# Reading a minibinder interface on archease

A tyrosine lies among the strands of archease, with leucine and isoleucine to one side and lysines and a glutamate to the other. This mixed surface was the site for a 63-residue minibinder, altered one swap at a time. Every structure and binding effect described here was computed, not measured.

Target, protein archease (possibly one domain of it): MTYKYLEHEADVGILAIGKTLEEAFSEGAKAMFNVMVDIEGVGAKKEVGIKCKAKDIPALFVEWLNELINKRDVEEMFFSEFKVSVKKNEGYELTGKAIGEKINLDIHQVKTEVKAATYSGLKFEEKNKKYYLQCVLDI

Starting binder: SIYVAAWRAEQARSLEELRRYAQRIADSGDENAEAALEWILDNGLKSEEQKRVIREVLEELRQ

Predicted complex (target, then binder):
Amino acid sequence: MTYKYLEHEADVGILAIGKTLEEAFSEGAKAMFNVMVDIEGVGAKKEVGIKCKAKDIPALFVEWLNELINKRDVEEMFFSEFKVSVKKNEGYELTGKAIGEKINLDIHQVKTEVKAATYSGLKFEEKNKKYYLQCVLDI
Amino acid sequence: SIYVAAWRAEQARSLEELRRYAQRIADSGDENAEAALEWILDNGLKSEEQKRVIREVLEELRQ
């Protein structure tokens, strides 16, 4: 007799890789949105500004992703393209753009809701001229 | 996306599952497939058996 159980995993992790820090941030955002929707079906029609700050790069990555989730909810949009600029002062400041369109459930293939980016599994490395950022998403 | 596959490889509960996700990354055609596999090898694995699986996939990809 075989028992089947529904999948119980409450989290999913992403690894973002880029040739620049900004590219890694953009790839992380794409990875996160592709968890929640088929990102290829999200048109790049409207731009939303993003600003956030943190003491270090790993924390900035989490703040970036969480601010994108906030803008998803406030603007009622999915995003498919991302532009990022990071400046170092005493900590780090991100100025960015998220490009997408209003959520339309007749068009968008929704997958898994992402409630938050977390500090769980948070890792950052700069290695072999690439930037690596990893974190776990609360789904 | 290969980036969720990389995380799933790190969480794999069997060598078979690990090889399946690693092979998916290797077969993806993504410019960062090799970098993702190297990341798994360096950061996500606990046993030498798991590391050997990833090294084998990397060797095949590099050929």
């Amino acid at each position: 007799m075989t028992y089947k159980y529904l999948e119980h995993e409450a989290d999913v992790g992403i690894l973002a890789i880029g040739k620049t820090l900004e590219e890694a941030f953009s790839e992380g955002a794409k990875a996160m949105f592709n968890v929640m929707v088929d990102i290829e079906g999200v048109g790049a029609k409207k731009e939303v500004g993003i600003k956030c700050k943190a003491k270090d790069i790993p924390a900035l990555f989490v703040e970036w992703l969480n601010e994108l989730i906030n803008k998803r909810d406030v603007e009622e949009m999915f995003f498919s393209e991302f532009k990022v600029s990071v400046k170092k002062n005493e900590g780090y400041e991100l100025t960015g753009k998220a490009i997408g369109e209003k959520i339309n459930l007749d068009i968008h293939q929704v997958k898994t809701e992402v409630k938050a980016a977390t500090y769980s599994g948070l890792k950052f490395e700069e290695k072999n001229k690439k930037y690596y950022l990893q974190c776990v998403l609360d789904i | 996306s290969i980036y969720v596959a990389a995380w799933r490889a790190e969480q794999a509960r069997s060598l078979e599952e690990l090889r399946r996700y690693a092979q998916r990354i290797a077969d993806s055609g993504d410019e960062n497939a090799e970098a993702a596999l190297e990341w798994i090898l360096d950061n996500g694995l606990k046993s030498e058996e798991q590391k050997r699986v990833i090294r084998e996939v990397l060797e095949e990809l590099r050929q």

In the starting model, the binder's first helix laid Y3, V4, A6 and W7 along the target strand running from V12 to I17. Its third helix faced that tyrosine, target Y132. Each round was compared with the incumbent, the best design so far. Swaps always name binder positions.

## Round 1: N32D

Binder N32, in a loop, rested against target I17 and hydrogen-bonded to K130. With N32D, the binder was predicted to bind less readily, and the swap was dropped.

Aspartate kept I17 and formed a salt bridge with K130, while binder Y3 gained target A16. The bridge may not have repaid the cost of stripping water from a charge beside isoleucine.

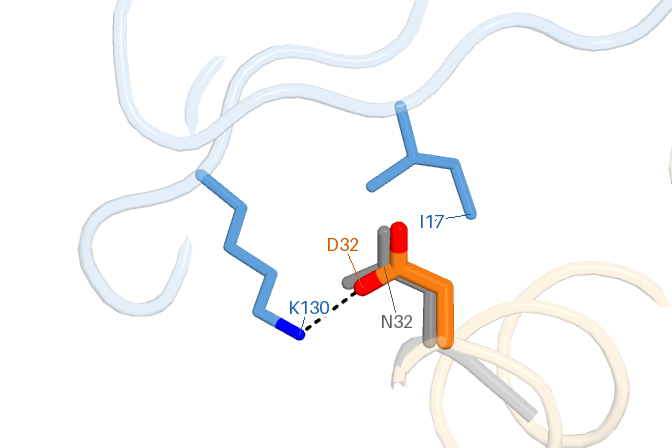
N32D near target I17 and K130, with the old side chain gray, the new one orange and target residues blue. Each close-up shows one of several predicted models, with close polar atoms joined by dashes; some don't hold up in repeat predictions, and the text doesn't count them.

## Round 2: W39D

Binder W39, on the third helix, touched target L15, K123, E125 and Y132, and also hydrogen-bonded to Q134. W39D greatly loosened the predicted grip and was set aside.

The variant could not be placed reliably on the target. Aspartate probably covered too little surface while bringing a negative charge near target E125.

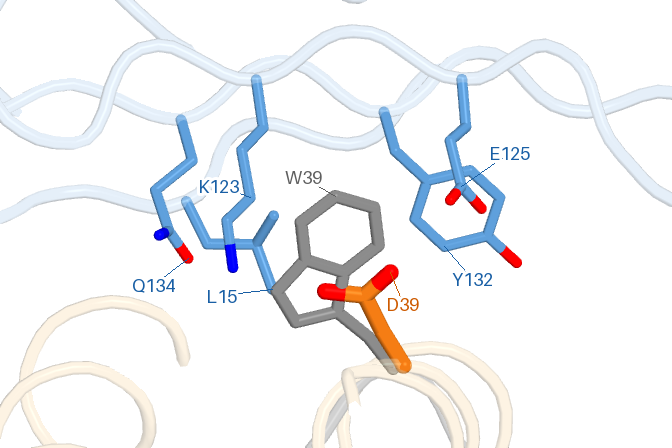
W39D laid onto the earlier design's pose, with target L15, K123, E125, Y132 and Q134.

## Round 3: W39R

Arginine next replaced the tryptophan spanning target L15 and Y132. With W39R, the modelled association seemed to deteriorate sharply, so W39 stayed.

No dependable pose emerged. Arginine could in principle pair with target E125, but its flexibility and the nearby K123 may have counted against it.

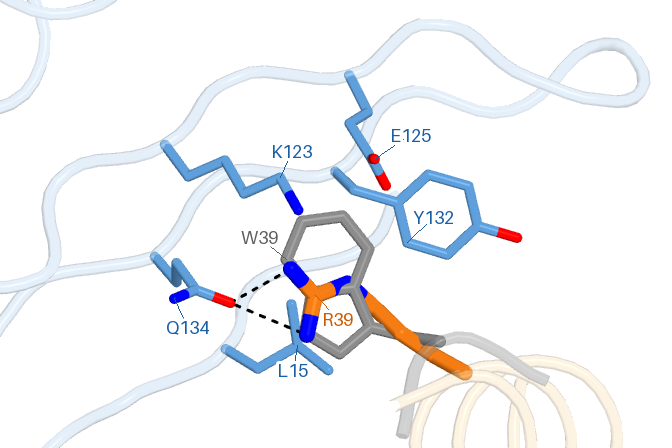
W39R with target L15, K123, E125, Y132 and Q134.

## Round 4: E10Y

Binder E10, on the first helix, only grazed target Q134. For E10Y, predicted binding fell far below the incumbent's, and the swap was rejected.

The binder's placement became uncertain. So faint an original contact did not explain the loss, though the ring may have been too bulky here.

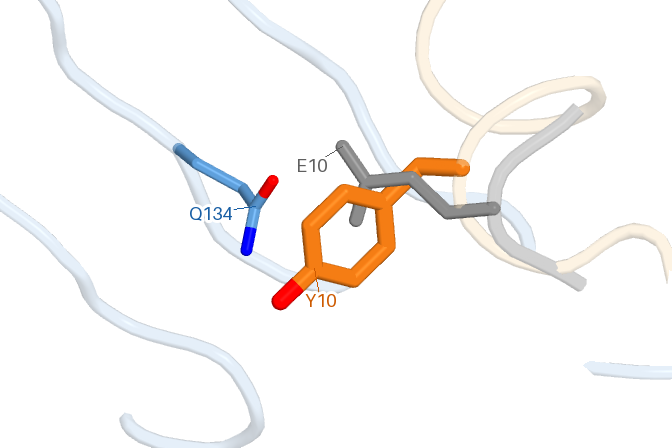
E10Y beside target Q134.

## Round 5: W39N

This swap put a small, neutral amide in place of the ring touching target L15, Y132 and their neighbours. W39N was predicted to lower affinity and was not kept.

Asparagine retained Y132 and hydrogen-bonded to target K127, and binder Y3 gained A16. Contact with L15, K123, E125 and Q134 disappeared, suggesting that a polar bond only partly compensated for the missing ring.

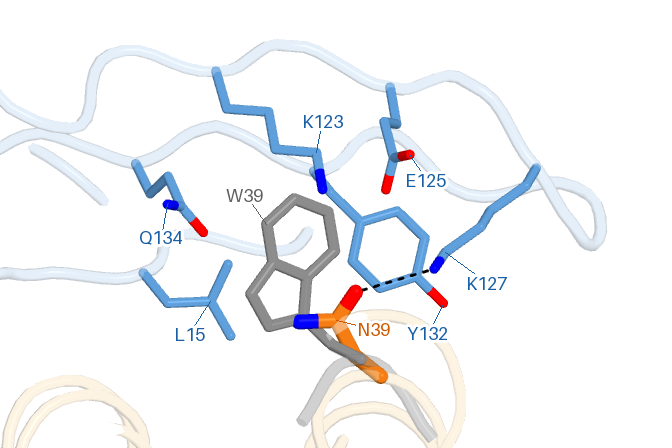
W39N with target L15, K123, E125, K127, Y132 and Q134.

## Round 6: W39M

Methionine offered a flexible, nonpolar substitute for the tryptophan against target L15 and Y132. The computed affinity of W39M was far lower, leaving the incumbent in place.

No trustworthy binding arrangement was found. Since asparagine had fared less badly, hydrophobicity alone was apparently not what this position needed.

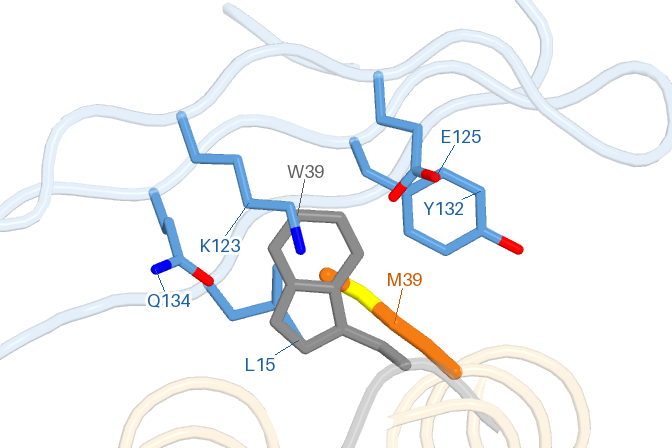
W39M with target L15, K123, E125, Y132 and Q134.

## Round 7: E10K

E10K reversed the charge of the glutamate that brushed target Q134. The binder was now expected to bind much less readily, and E10 remained.

Again the pose was unresolved. Glutamate may have supported the binder's own helix or its overall charge balance, but the contacts did not reveal the cause.

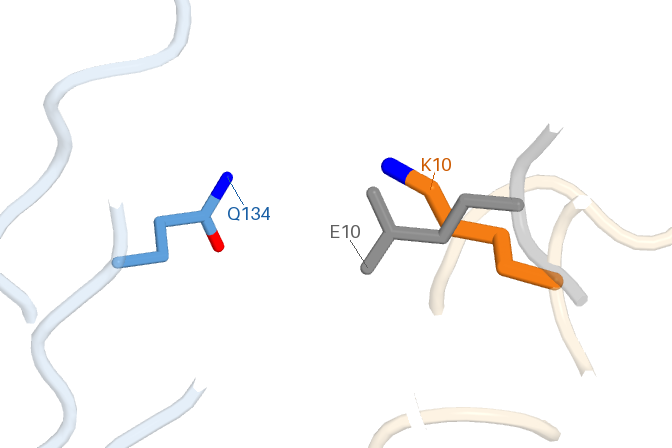
E10K beside target Q134.

## Round 8: S1A

Binder S1, at the start of the chain, made only glancing contact with target N34. S1A left the predicted grip about as it was and was not adopted.

Alanine had no lasting contact with the target. The serine hydroxyl therefore seemed to contribute little.

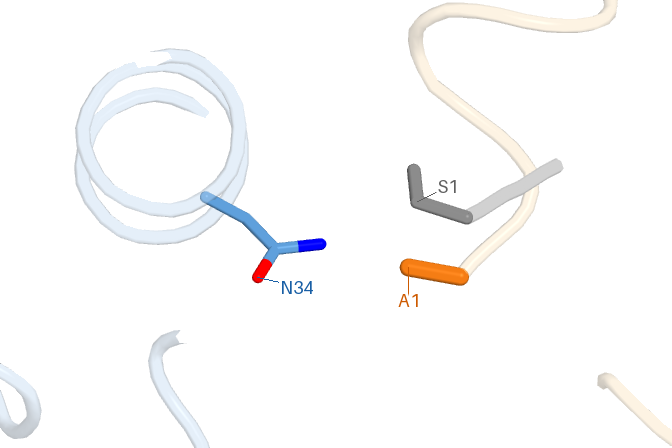
S1A near target N34.

## Round 9: W39Y

Tyrosine replaced the tryptophan that lay across target L15 and Y132 and bonded to Q134. With W39Y, the modelled association seemed to improve, and this variant became the incumbent.

Y39 touched L15, E125 and Y132, giving up K123 and Q134, and binder A35 lost Y132. Along the first helix, however, Y3 gained target A16 and a hydrogen bond to the I17 backbone, while W7 reached I14. A smaller ring with a polar tip may have let the whole binder settle more closely.

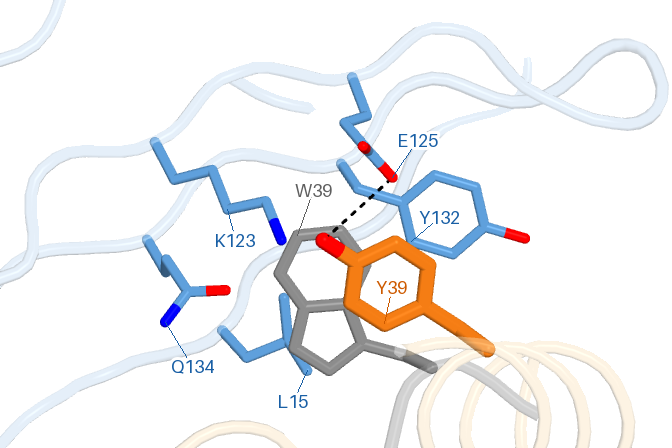
W39Y with target L15, K123, E125, Y132 and Q134.

## Round 10: N43S

Binder N43, in the loop after the third helix, hydrogen-bonded to target K123. With N43S, predicted binding improved over the incumbent, and the swap was carried forward alongside W39Y.

Serine made no persistent target contact. Binder D42 lost its salt bridge with target K127, which now lay against Y39. Perhaps the new packing outweighed the exposed polar bonds, although the contacts left this unsettled.

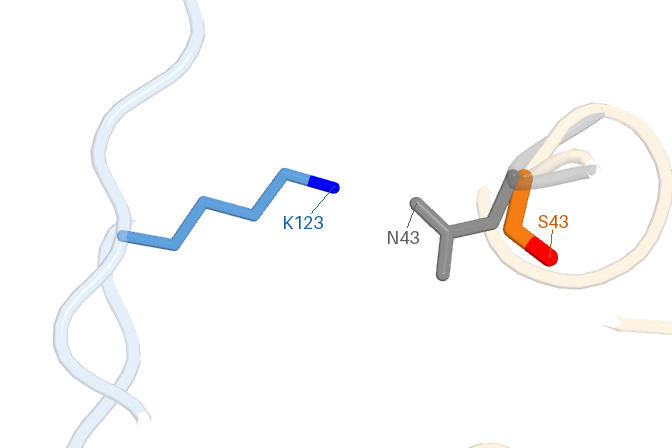
N43S near target K123.

## Round 11: W7L

Binder W7, on the first helix, covered target D11, V12, G13, I14 and V136. W7L was predicted to lower affinity greatly and was discarded.

The variant had no reliable pose. Glycine's lack of a side chain leaves backbone exposed, and a broad, flat indole probably covered that stretch in a way branched leucine could not.

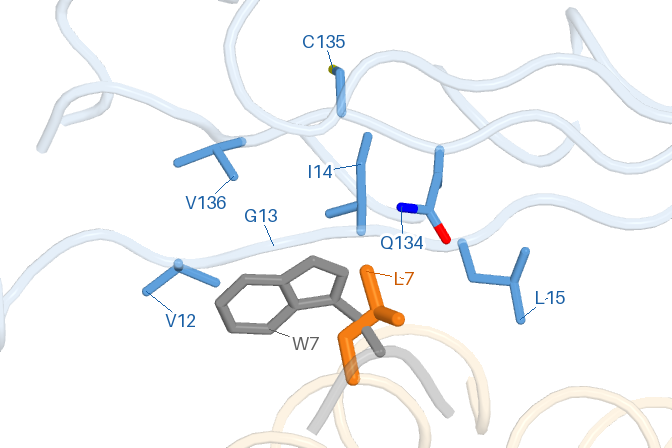
W7L with target V12, G13, I14, L15, Q134, C135 and V136.

## Round 12: N32F

The binder's loop asparagine still touched target I17 and bonded to K130. The computed affinity of N32F was higher, making W39Y+N43S+N32F the incumbent.

Phenylalanine spread across I17, G18, K19, E23 and K130, and binder E31 gained a salt bridge with K19. Charged side chains have nonpolar stems, so this polar-looking patch could plausibly reward a ring more than a hydrogen bond.

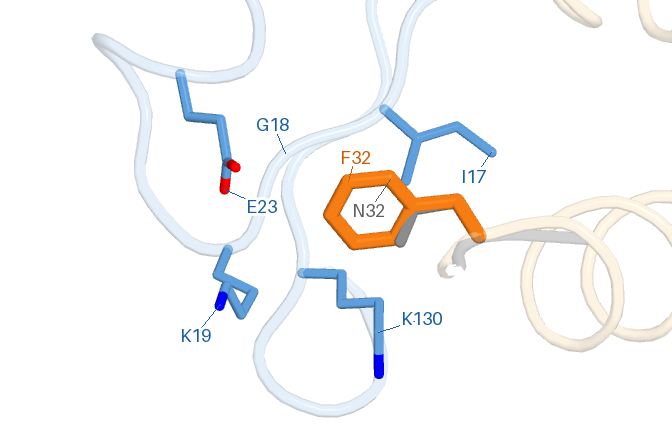
N32F with target I17, G18, K19, E23 and K130.

## Round 13: F32D

Aspartate replaced the ring now stretching from target I17 to E23 and K130. With F32D, the binder was predicted to bind far less readily, so F32 was retained.

D32 touched I17 and formed a salt bridge with K130, but lost G18, K19 and E23. Binder E31 lost its bridge to target K19, and binder Y3 a hydrogen bond to target E27. The steeper fall than in round 1 probably reflected having more packing to lose.

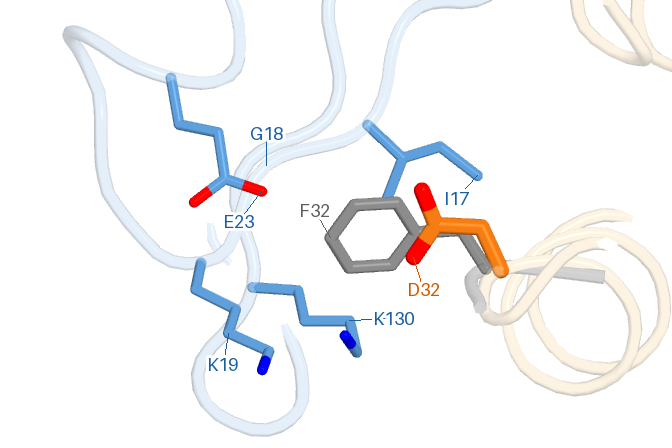
F32D with target I17, G18, K19, E23 and K130.

## Round 14: Y39F

In the incumbent, binder Y39 lay against target L15, E125, K127 and Y132, and by now hydrogen-bonded to E125. Y39F, which removed just the hydroxyl, greatly loosened the predicted grip and was not kept.

Phenylalanine traded K127 for K123 and lost the E125 bond. Binder W7 gained target Q134 and D42 regained its K127 salt bridge, without rescuing the design. The hydroxyl probably both satisfied E125 and positioned the ring.

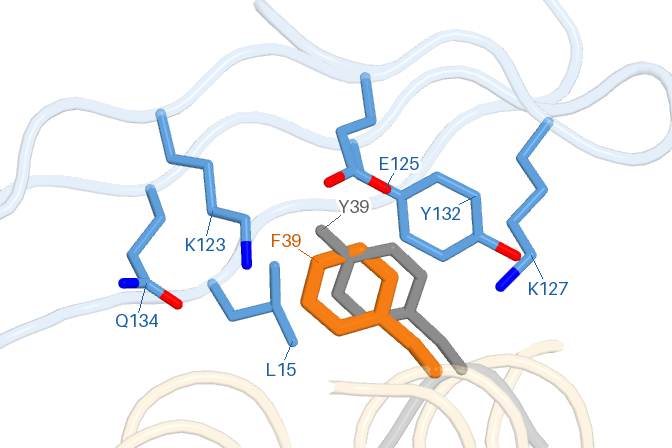
Y39F with target L15, K123, E125, K127, Y132 and Q134.

## Round 15: F32Y

Here a hydroxyl was added to the binder ring covering target I17, G18, K19, E23 and K130. With F32Y, the modelled association seemed to hold, and the incumbent stayed.

Tyrosine kept those contacts and added hydrogen bonds to E23 and the K19 backbone. These may merely have replaced bonds to water, leaving the ring as the main contribution.

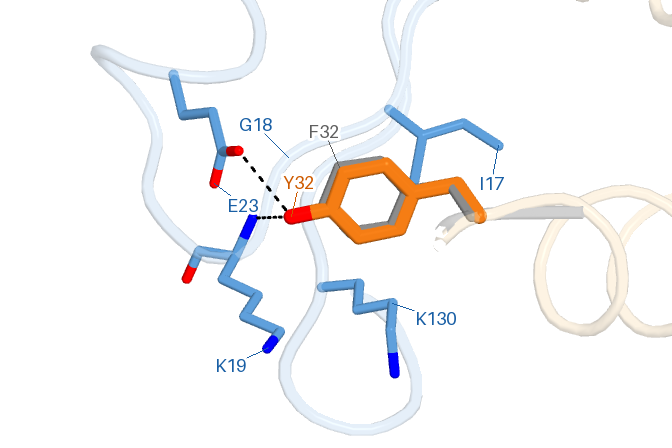
F32Y with target I17, G18, K19, E23 and K130.

## Round 16: E10H

Binder E10 now formed a hydrogen bond with target Q134. For E10H, predicted binding deteriorated greatly, and glutamate was retained.

Histidine also bonded to Q134, but binder R8 lost its hydrogen bond to the target D11 backbone. Reaching Q134 was apparently insufficient. Every replacement tried here had removed the negative charge, which may have been the common cause.

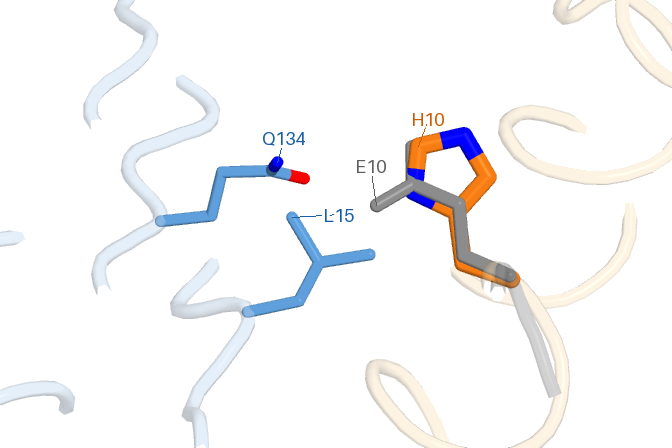
E10H with target L15 and Q134.

## Round 17: Y39W

Y39W restored the original tryptophan where tyrosine bonded to target E125 and touched L15, K127 and Y132. It was predicted to lower affinity greatly and was rejected.

Tryptophan exchanged K127 for K123 and made no hydrogen bond to E125. The salt bridge from binder D42 to K127 returned, but binder W7 lost target I14 and R8 lost the D11 backbone. The larger ring seemed to disturb the seating of the first helix.

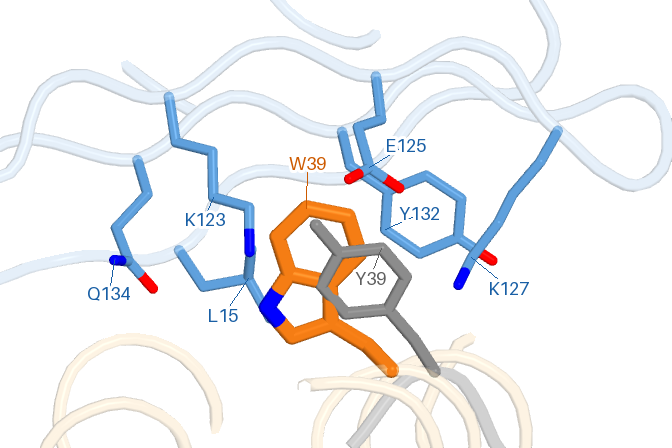
Y39W with target L15, K123, E125, K127, Y132 and Q134.

## What the predictions favor

The best design was W39Y+N43S+N32F, with a confidently modelled interface and far better predicted binding than the start.

Final binder: SIYVAAWRAEQARSLEELRRYAQRIADSGDEFAEAALEYILDSGLKSEEQKRVIREVLEELRQ

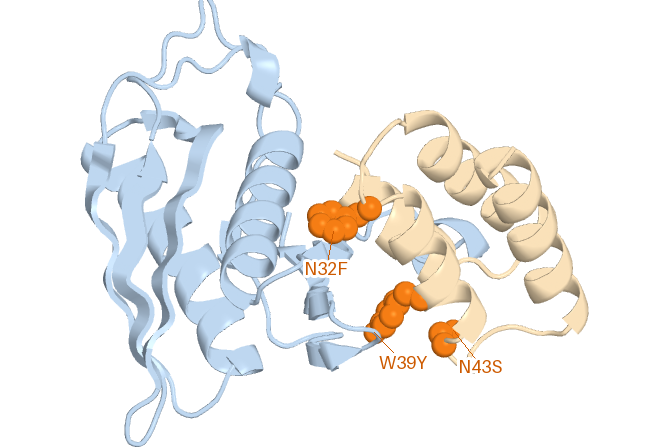
The whole final complex, with the target pale blue, the binder pale orange and side chains that differ from the start as orange spheres.

The predictions favored aromatic side chains matched to separate target patches. Binder position 7 preferred tryptophan to leucine over target G13. Position 32 accepted phenylalanine or tyrosine across target I17 to K19. Position 39 specifically favored tyrosine, its ring against target L15 and Y132 and its hydroxyl bonded to E125. Binder Y3 also made broad contact around target L15 to I17, though it was never varied.

Among the polar positions, the predictions favored glutamate at 10 and serine over asparagine at 43, while position 1 tolerated alanine. They argued against aspartate at 32, against tyrosine, lysine or histidine at 10, and against charged, small or non-aromatic side chains at 39, where even the other rings tried fell short. On this surface, an added salt bridge or hydrogen bond was no guarantee of better predicted binding, and it never made up for a lost ring.